# Nanobody mutations against a mannitol-specific phosphotransferase enzyme IIA component

Target, from Mycoplasma: MLETKNIYKKIYLNKTFNSKQECLDYLKELLKQENVSLEYIDSINKREEDCSFNIGSKIAIPHGIYEGMLSLKNSLIVVIHLQKPLIWDNSEVQLVIGLALKQEDQIDMLQNIAINAMNDDLFNDLLKNPTIDKVISFCTKQ

Starting nanobody: DVQLQESGGGLVQAGGSLRLSCAASGSSFFIFSYGWWRQAPGKEREFVARIFLGVLINLADSVKGRFTISIDSAENTLALQMNRLKPEDTAVYYCFADNFGSYWGQGTQVTVSS

This is the structural model for those sequences.
């Protein structure tokens, strides 16, 4: 049996939304389809109200509050590429990475996102010409 | 639980500078994002600056070119350097931390006189 080091990635390209909340509602439904606990999913909006999921560099990282906890066998990210940038509070977002991570996967995944977001040329190419392989590469160790 | 302690607020004349600090304690959990928010009298709390994993920086448009966010690795403190201060920067400034929970400091008053 393999250890639970694999992070499941569900990737949706070229989506369009009229608002932050419409995008978050879409994400929450995708998380429900993946059997993420309703308690975790229901906490997402409250968490966003405390501090925006927009981390700059056109990226948002929606997540719930881990009190009340995930019961997944494997960690999951749901990546939504936006066809057009969406104003998310005070700046544009074009890549939305919903996080449902077991504690042991959190540091590495967040580090991957941060490091790869600093590569402007590759990231801008991903946003302009999205493919599943480019998104996977963006979310994995380099 | 994470506890946040701000310091460095005060009264300064327009055009002056202040440096705010925020020390985090009590946490055994990984903190991946730190930020500064402010609330002026009669206004809603507004975003000022954020630093993600010590490397990705986001600043509100109203403070770009004047404010700098950083983490002092020697003291493990979040800092906000505020230069060319204006009366509209007058507010209570709050430190924020994220470890998949939300933590706010008590706030520190910054007053910019004309």
């Amino acid at each position: 049996m393999l250890e639970t080091k694999n992070i499941y990635k569900k990737i949706y390209l070229n989506k369009t939304f009229n608002s932050k909340q419409e995008c978050l509602d879409y994400l929450k439904e995708l998380l429900k389809q993946e059997n993420v606990s309703l308690e975790y999913i229901d906490s997402i909006n409250k968490r966003e109200e405390d501090c925006s999921f927009n981390i700059g560099s056109k990226i948002a990282i929606p997540h719930g509050i881990y009190e009340g906890m995930l019961s997944l066998k494997n960690s999951l990210i749901v990546v939504i590429h936006l066809q057009k940038p969406l104003i998310w509070d005070n700046s544009e977002v074009q890549l939305v990475i919903g996080l449902a991570l077991k504690q042991e996967d959190q540091i590495d995944m967040l580090q991957n996102i941060a490091i790869n977001a600093m590569n402007d040329d590759l990231f801008n190419d991903l946003l302009k010409n999205p493919t599943i392989d480019k998104v996977i590469s963006f979310c994995t160790k380099q | 639980d994470v506890q946040l302690q701000e310091s460095g607020g005060g009264l300064v004349q327009a055009g002056g500078s202040l440096r705010l600090s925020c020390a985090a304690s009590g946490s055994s959990f990984f903190i991946f994002s730190y930020g500064w928010w402010r609330q002026a009298p009669g206004k809603e709390r507004e975003f000022v600056a954020r630093i993600f994993l010590g490397v990705l920086i986001n600043l509100a448009d109203s403070v770009k070119g004047r404010f700098t966010i950083s983490i002092d690795s020697a003291e493990n403190t979040l800092a906000l350097q505020m230069n060319r201060l204006k009366p509209e920067d007058t507010a209570v400034y709050y430190c924020f931390a994220d470890n998949f929970g939300s933590y706010w400091g008590q706030g520190t008053q910054v007053t910019v006189s004309s």

The site combines target loops carrying Cys51, Ile55, Ile61 and His63, a strand bearing Leu99, and helices presenting charged Arg47 and Asp50 and a largely nonpolar stretch from Gln106 to Met118. Numbering is sequential along each chain, not by an antibody scheme.

All structures and outcomes here are computed, and none is measured. Each step mutates the reference, the best design so far, and is compared with it.

## Step 1: valine in place of Phe100

With valine at CDR3 position 100, the nanobody is expected to be a much weaker binder. The phenylalanine rests against the target's His63, Leu99, Gln106 and Leu110. Valine may be too short to span them, though the variant has no reliable pose to show this.

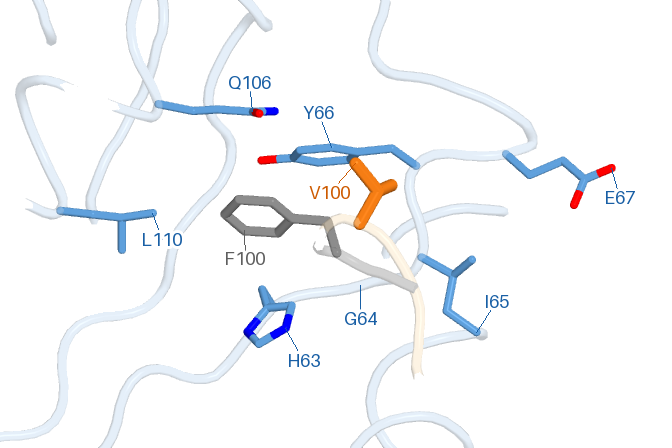
Valine in place of Phe100, overlaid on the earlier pose near target His63 and Leu110, with the old side chain gray, the new one orange and target residues blue. Each close-up shows one of several predicted models, with close polar atoms joined by dashes; the text goes by what most predictions agree on, which may be fewer bonds.

## Step 2: leucine in place of Phe52

Leucine at CDR2 position 52 is also expected to give a much weaker binder. The ring lies among the target's Ile55, Ile61, Leu110 and Ala114. The variant cannot be placed confidently, but greasiness alone seems insufficient for this hydrophobic patch.

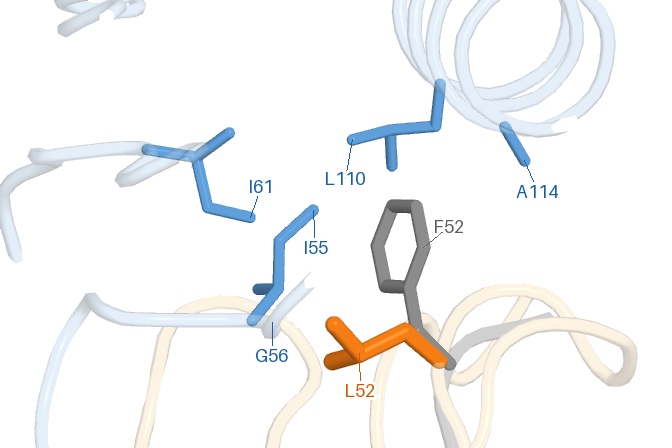
Leucine in place of Phe52, overlaid on the earlier pose near target Ile55, Ile61 and Leu110.

## Step 3: methionine in place of Phe30, isoleucine in place of Val55

Methionine at 30 with isoleucine at 55 is expected to make a weaker binder. Phe30 in CDR1 covers the target's Ile107, and Val55 in CDR2 meets its Met118. The new pose is uncertain, and neither mutation can be singled out.

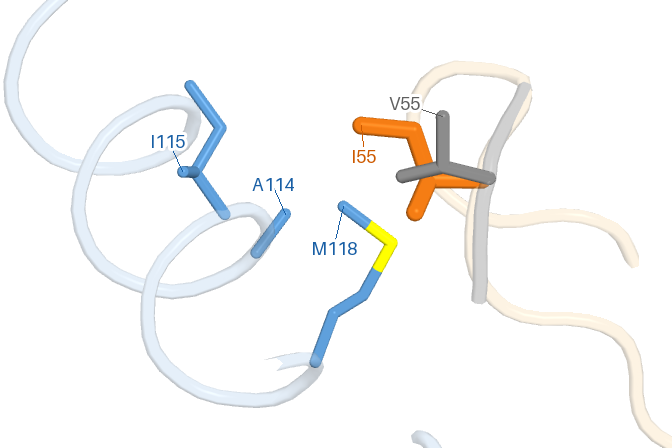
Isoleucine in place of Val55, near target Ala114, Ile115 and Met118.

## Step 4: serine in place of Phe100

Serine at 100 leaves a nanobody expected to bind much more weakly. No dependable pose emerges. A small polar side chain probably leaves the target's Leu99 and Leu110 poorly covered.

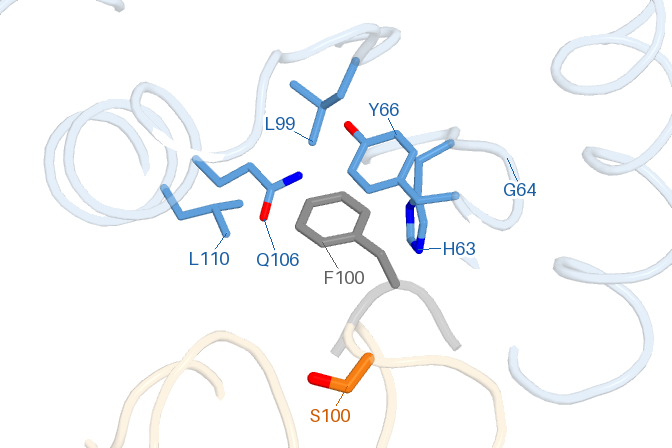
Serine in place of Phe100, overlaid on the earlier pose near target His63, Leu99 and Leu110.

## Step 5: glutamine in place of Phe96

With glutamine at CDR3 position 96, a much weaker binder is expected. The original ring leans on the target's Arg47 and Cys51. An amide may replace that broad face badly, but the variant's placement is unresolved.

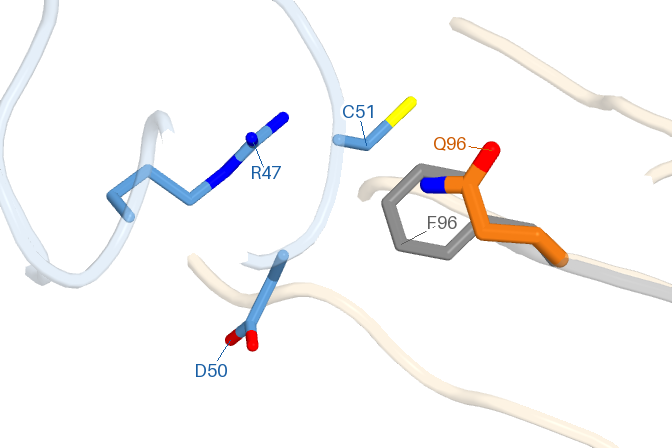
Glutamine in place of Phe96, overlaid on the earlier pose near target Arg47 and Cys51.

## Step 6: leucine in place of Phe96, serine in place of Phe100

Leucine at 96 with serine at 100 is expected to be a much weaker binder. Both CDR3 rings are gone, and no convincing pose remains. Serine alone already fares badly, so this says little about Leu96.

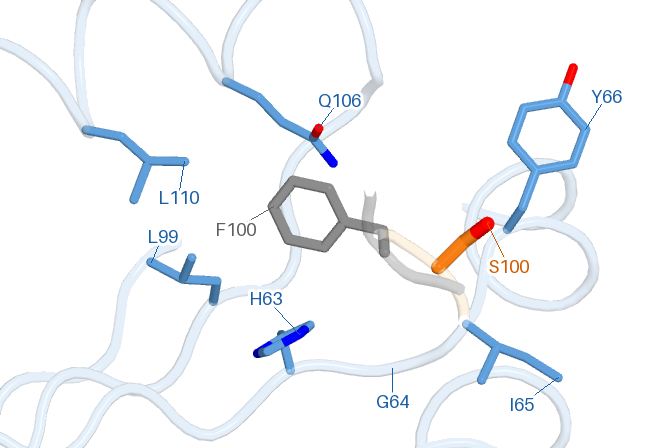
Serine in place of Phe100, near target His63, Leu99 and Leu110.

## Step 7: isoleucine in place of Phe100

Isoleucine at 100 is likewise expected to yield a much weaker binder. Its contacts cannot be established. Like valine, it branches next to the backbone, which may fit poorly beside the target's His63.

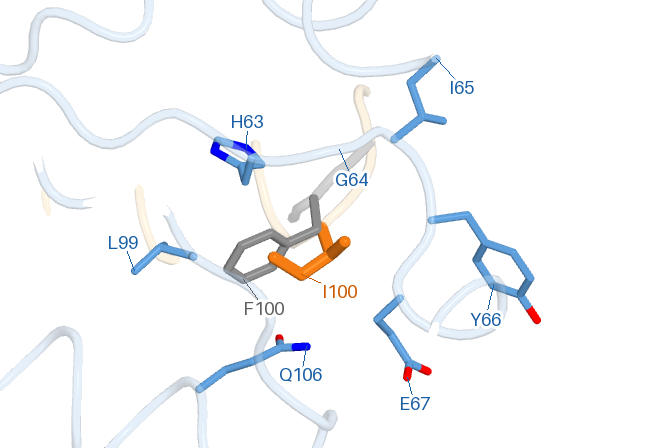
Isoleucine in place of Phe100, near target His63, Tyr66 and Gln106.

## Step 8: arginine in place of Val55, glutamate in place of Asp98

Arginine at 55 with glutamate at 98 is expected to be a stronger binder, and this design becomes the reference. Where valine meets only the target's Met118, arginine's long chain also reaches Ala114 and Ile115. Glu98 in CDR3 keeps the salt bridge to the target's Arg47 and packs against Arg47 and Cys51, but gives up aspartate's hydrogen bond to His63.

Elsewhere, binder Leu56 gains target Ile55, and binder Asn99 forms a backbone hydrogen bond to Arg47. Binder Trp37 and Phe100 lose target Cys51 and Leu110, respectively. Longer reach may help at either mutated position, but their contributions cannot be separated.

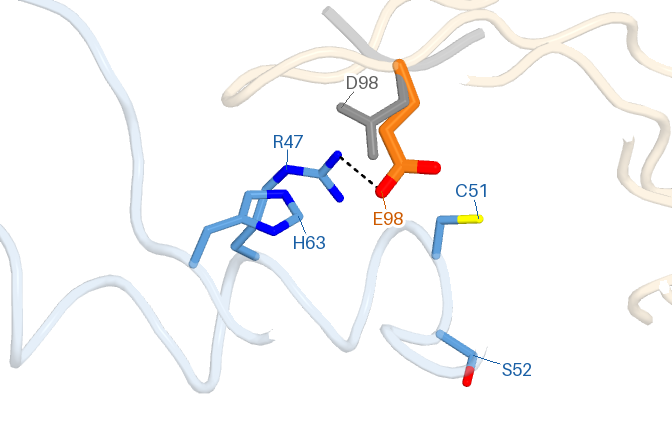
Glutamate in place of Asp98, near target Arg47, Cys51 and His63.

## Step 9: asparagine in place of Phe100

A much weaker binder is expected from asparagine at 100. In the current reference, Phe100 contacts the target's His63, Tyr66, Leu99 and Gln106 and makes a backbone hydrogen bond to Arg47. The variant has no trustworthy pose, but the result again suggests that small polar groups suit this spot poorly.

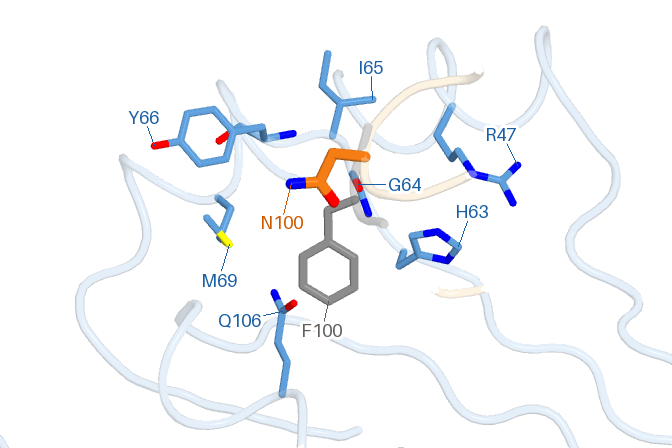
Asparagine in place of Phe100, near target Arg47, His63 and Tyr66.

## Step 10: leucine in place of Phe100

Leucine at 100 is expected to make a weaker binder, though the drop is milder than with asparagine. It keeps the target's His63 and Gln106 but loses Tyr66, Leu99 and the backbone bond to Arg47. Binder Arg55 also slips off target Ala114 and Ile115, so the cost may extend beyond CDR3.

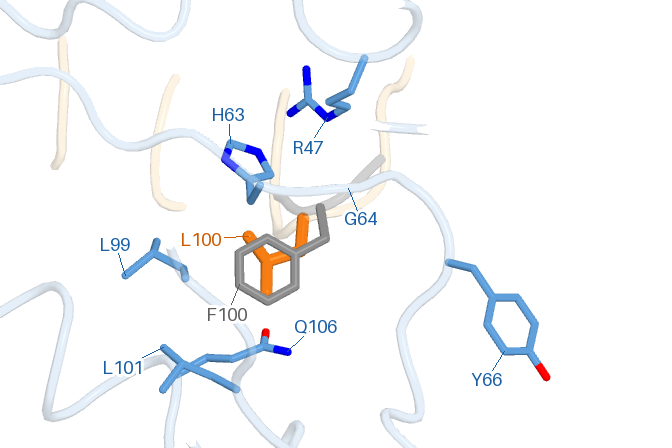
Leucine in place of Phe100, near target His63, Tyr66 and Gln106.

## Step 11: methionine in place of Leu53

With methionine at CDR2 position 53, the design is expected to be a stronger binder and takes over as the reference. Both side chains touch the target's Leu110, Gln111 and Ala114. Binder Asn58 gains target Gly56, while Leu56 loses its packing on target Ile55, Ser102 its packing on target Asp50, and Asn99 its bond to Arg47. These contacts do not explain the gain, although flexible methionine may settle better against the helix.

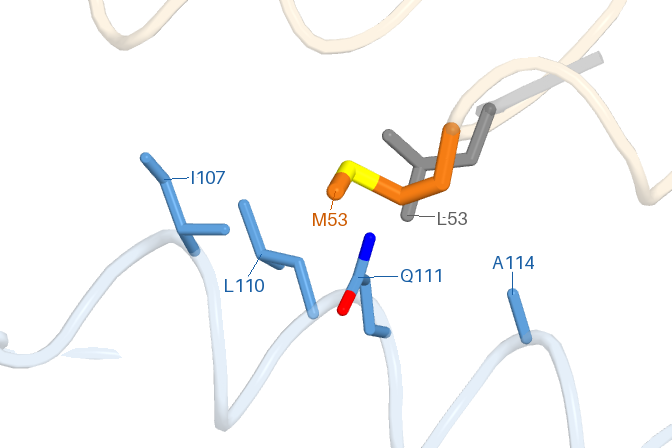
Methionine in place of Leu53, near target Leu110, Gln111 and Ala114.

## Step 12: leucine in place of Phe100

Leucine at 100, now alongside Met53, is expected to give a stronger binder and is carried forward. It keeps the target's His63 and Tyr66 and the backbone bond to Arg47, trading Leu99 and Gln106 for Ile65 and Glu67. Binder Asn99 regains its own bond to Arg47.

Only Met53 distinguishes this variant from that of step 10. The preference at position 100 therefore appears to depend on the rest of the interface, and an aromatic ring is not essential.

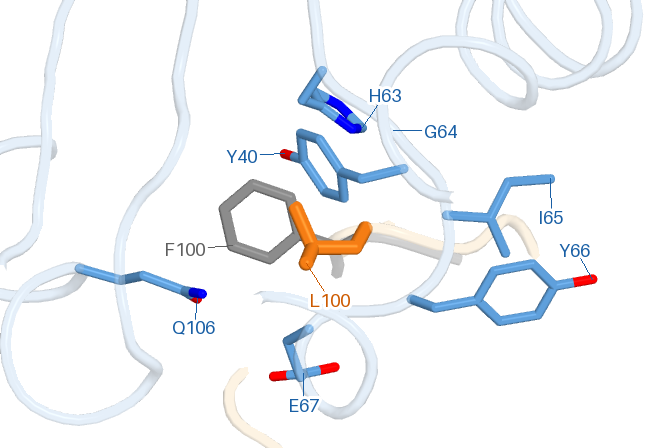
Leucine in place of Phe100, near target His63, Ile65, Tyr66 and Glu67.

## Step 13: tyrosine in place of Phe29, leucine in place of Phe52

Tyrosine at 29 with leucine at 52 is expected to be a much weaker binder. Phe29 in CDR1 only grazes the target's Gln103, whereas Phe52 fills the hydrophobic patch. The pose is unreliable, but step 2 makes Leu52 the likelier cause.

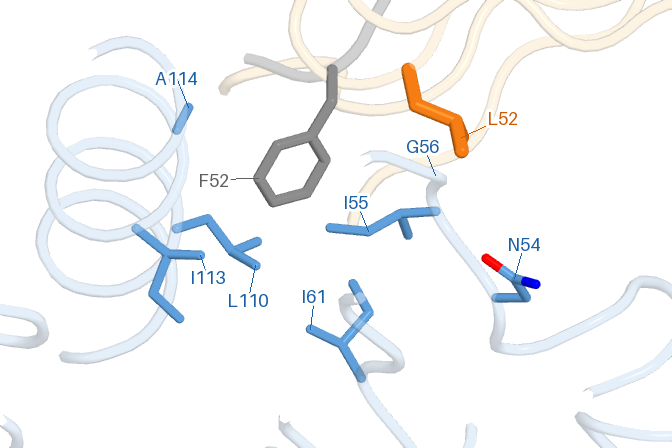
Leucine in place of Phe52, near target Ile55, Ile61 and Leu110.

## Step 14: tryptophan in place of Phe32

Tryptophan at CDR1 position 32 is expected to produce a stronger binder, which becomes the reference. It retains phenylalanine's contacts with the target's Ile61, His63 and Leu110, extends to Leu99 and Gln106, and hydrogen-bonds to Gln106. Binder Met53 also picks up target Ile107. The larger ring plausibly covers surface vacated in step 12 while offering an NH to a polar neighbor.

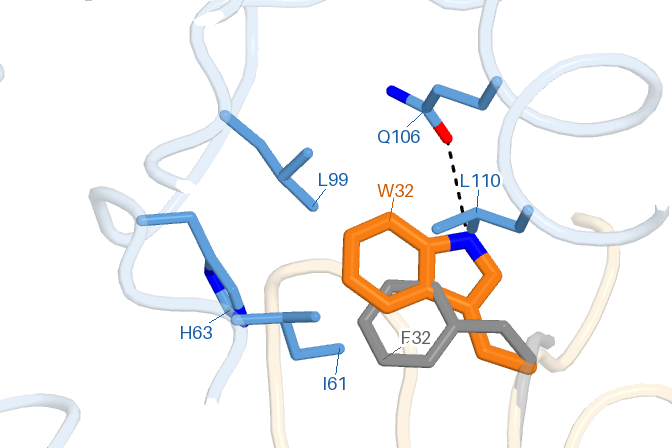
Tryptophan in place of Phe32, near target Ile61, His63, Leu99, Gln106 and Leu110.

## Step 15: isoleucine in place of Phe52, arginine in place of Ser102

Isoleucine at 52 with arginine at 102 is expected to leave a much weaker binder. The pair removes the ring from the hydrophobic patch and the CDR3 hydroxyl that bonds to the target's Asp50. Arginine could in principle pair with that aspartate, but no credible pose results, and this step cannot apportion the loss.

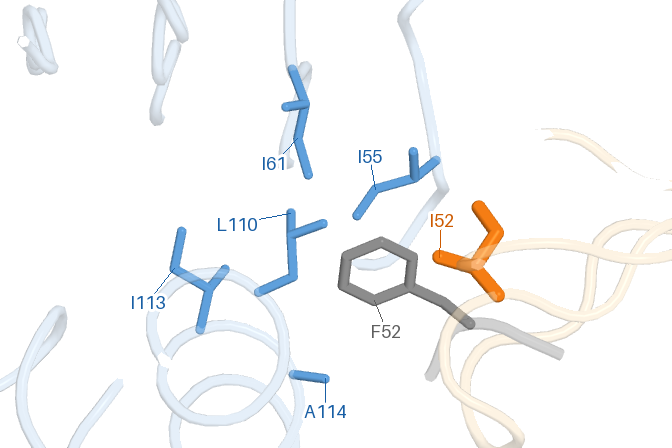
Isoleucine in place of Phe52, near target Ile55, Ile61 and Leu110.

## Step 16: tyrosine in place of Leu56

With tyrosine at CDR2 position 56, the nanobody is expected to be a much weaker binder. Tyrosine keeps leucine's contacts with the target's Ser57, Ala114 and Ala117, adding Met118 and a hydrogen bond to Ser57. Binder Leu100 picks up target Ile65, but Met53 loses target Ile107 and Gly101 loses its backbone bond to target Arg47. The bulky ring may shift the nanobody, though the contacts hardly account for so large a drop.

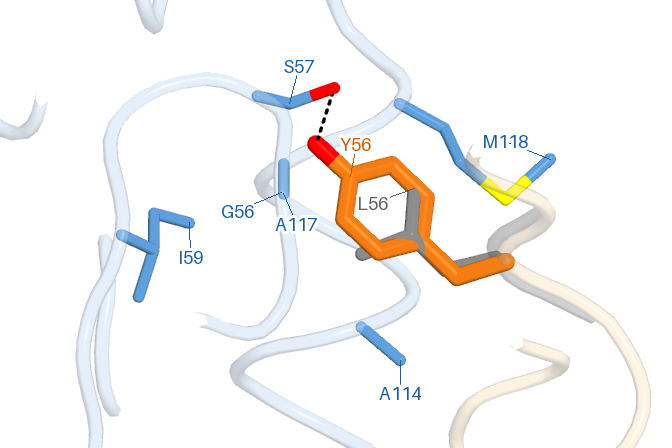
Tyrosine in place of Leu56, near target Ser57, Ala114, Ala117 and Met118.

## Step 17: isoleucine in place of Phe52

Isoleucine alone at 52 is expected to give a much weaker binder. It holds the target's Ile55 but loses Ile61, Leu110 and Ala114. Binder Leu100 gains target Ile65, while Leu56 loses its packing on target Ser57, Asn58 its bond to that residue's backbone, and Gly101 its bond to Arg47. Together with the leucine results, this suggests that the patch needs the breadth of a ring.

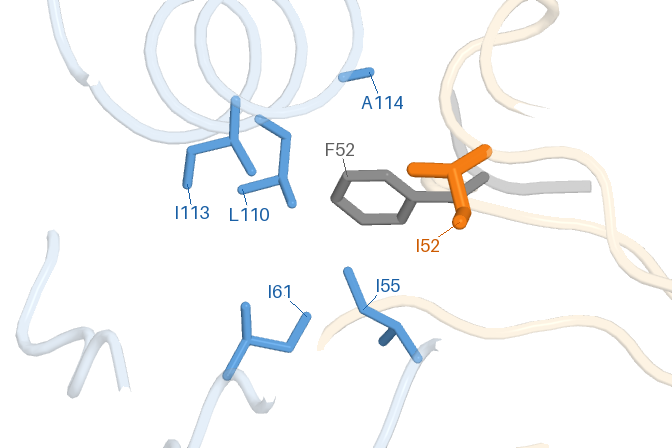
Isoleucine in place of Phe52, near target Ile55, Ile61, Leu110 and Ala114.

## The resulting design

The best design is the reference from step 14, carrying Trp32, Met53, Arg55, Glu98 and Leu100. It is expected to be a much stronger binder than the starting nanobody, and its interface is predicted with confidence.

Sequence: DVQLQESGGGLVQAGGSLRLSCAASGSSFFIWSYGWWRQAPGKEREFVARIFMGRLINLADSVKGRFTISIDSAENTLALQMNRLKPEDTAVYYCFAENLGSYWGQGTQVTVSS

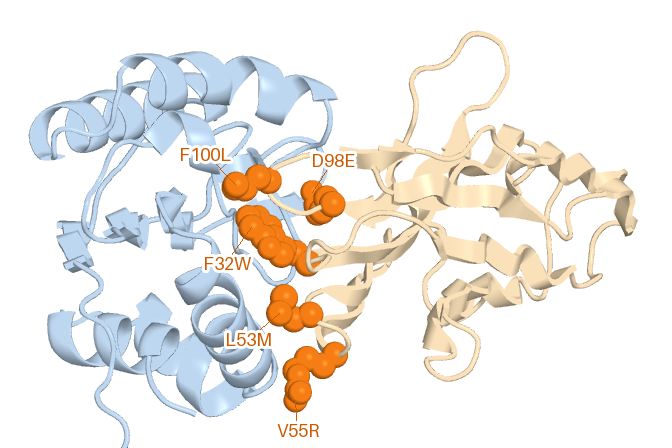
The whole complex, with the target pale blue, the nanobody pale orange and side chains that differ from the start as orange spheres.

## What the predictions favor on this target

The predictions favor aromatic rings over the hydrophobic center: binder Phe52 across target Ile55, Ile61, Leu110 and Ala114, and binder Trp32 reaching target Leu99 and bonding to Gln106. Along the helix, they favor flexible methionine at binder position 53 and leucine over tyrosine at 56.

Around the target's Arg47 and Cys51, they favor keeping binder Phe96, an acid at 98 and the CDR3 backbone hydrogen bonds. Glu98 and Arg55 are supported only as a pair. Binder Arg50 and Asn58 bond to the backbone of the target's Asn54–Ser57 loop, and binder Ser102 to target Asp50, but none is tested alone.

Beside the target's His63, binder position 100 suits phenylalanine or, once Met53 is present, leucine. The predictions argue against small polar or beta-branched residues there, although these are tried only before Met53 arrives. They also argue against glutamine at 96 and against leucine or isoleucine at 52.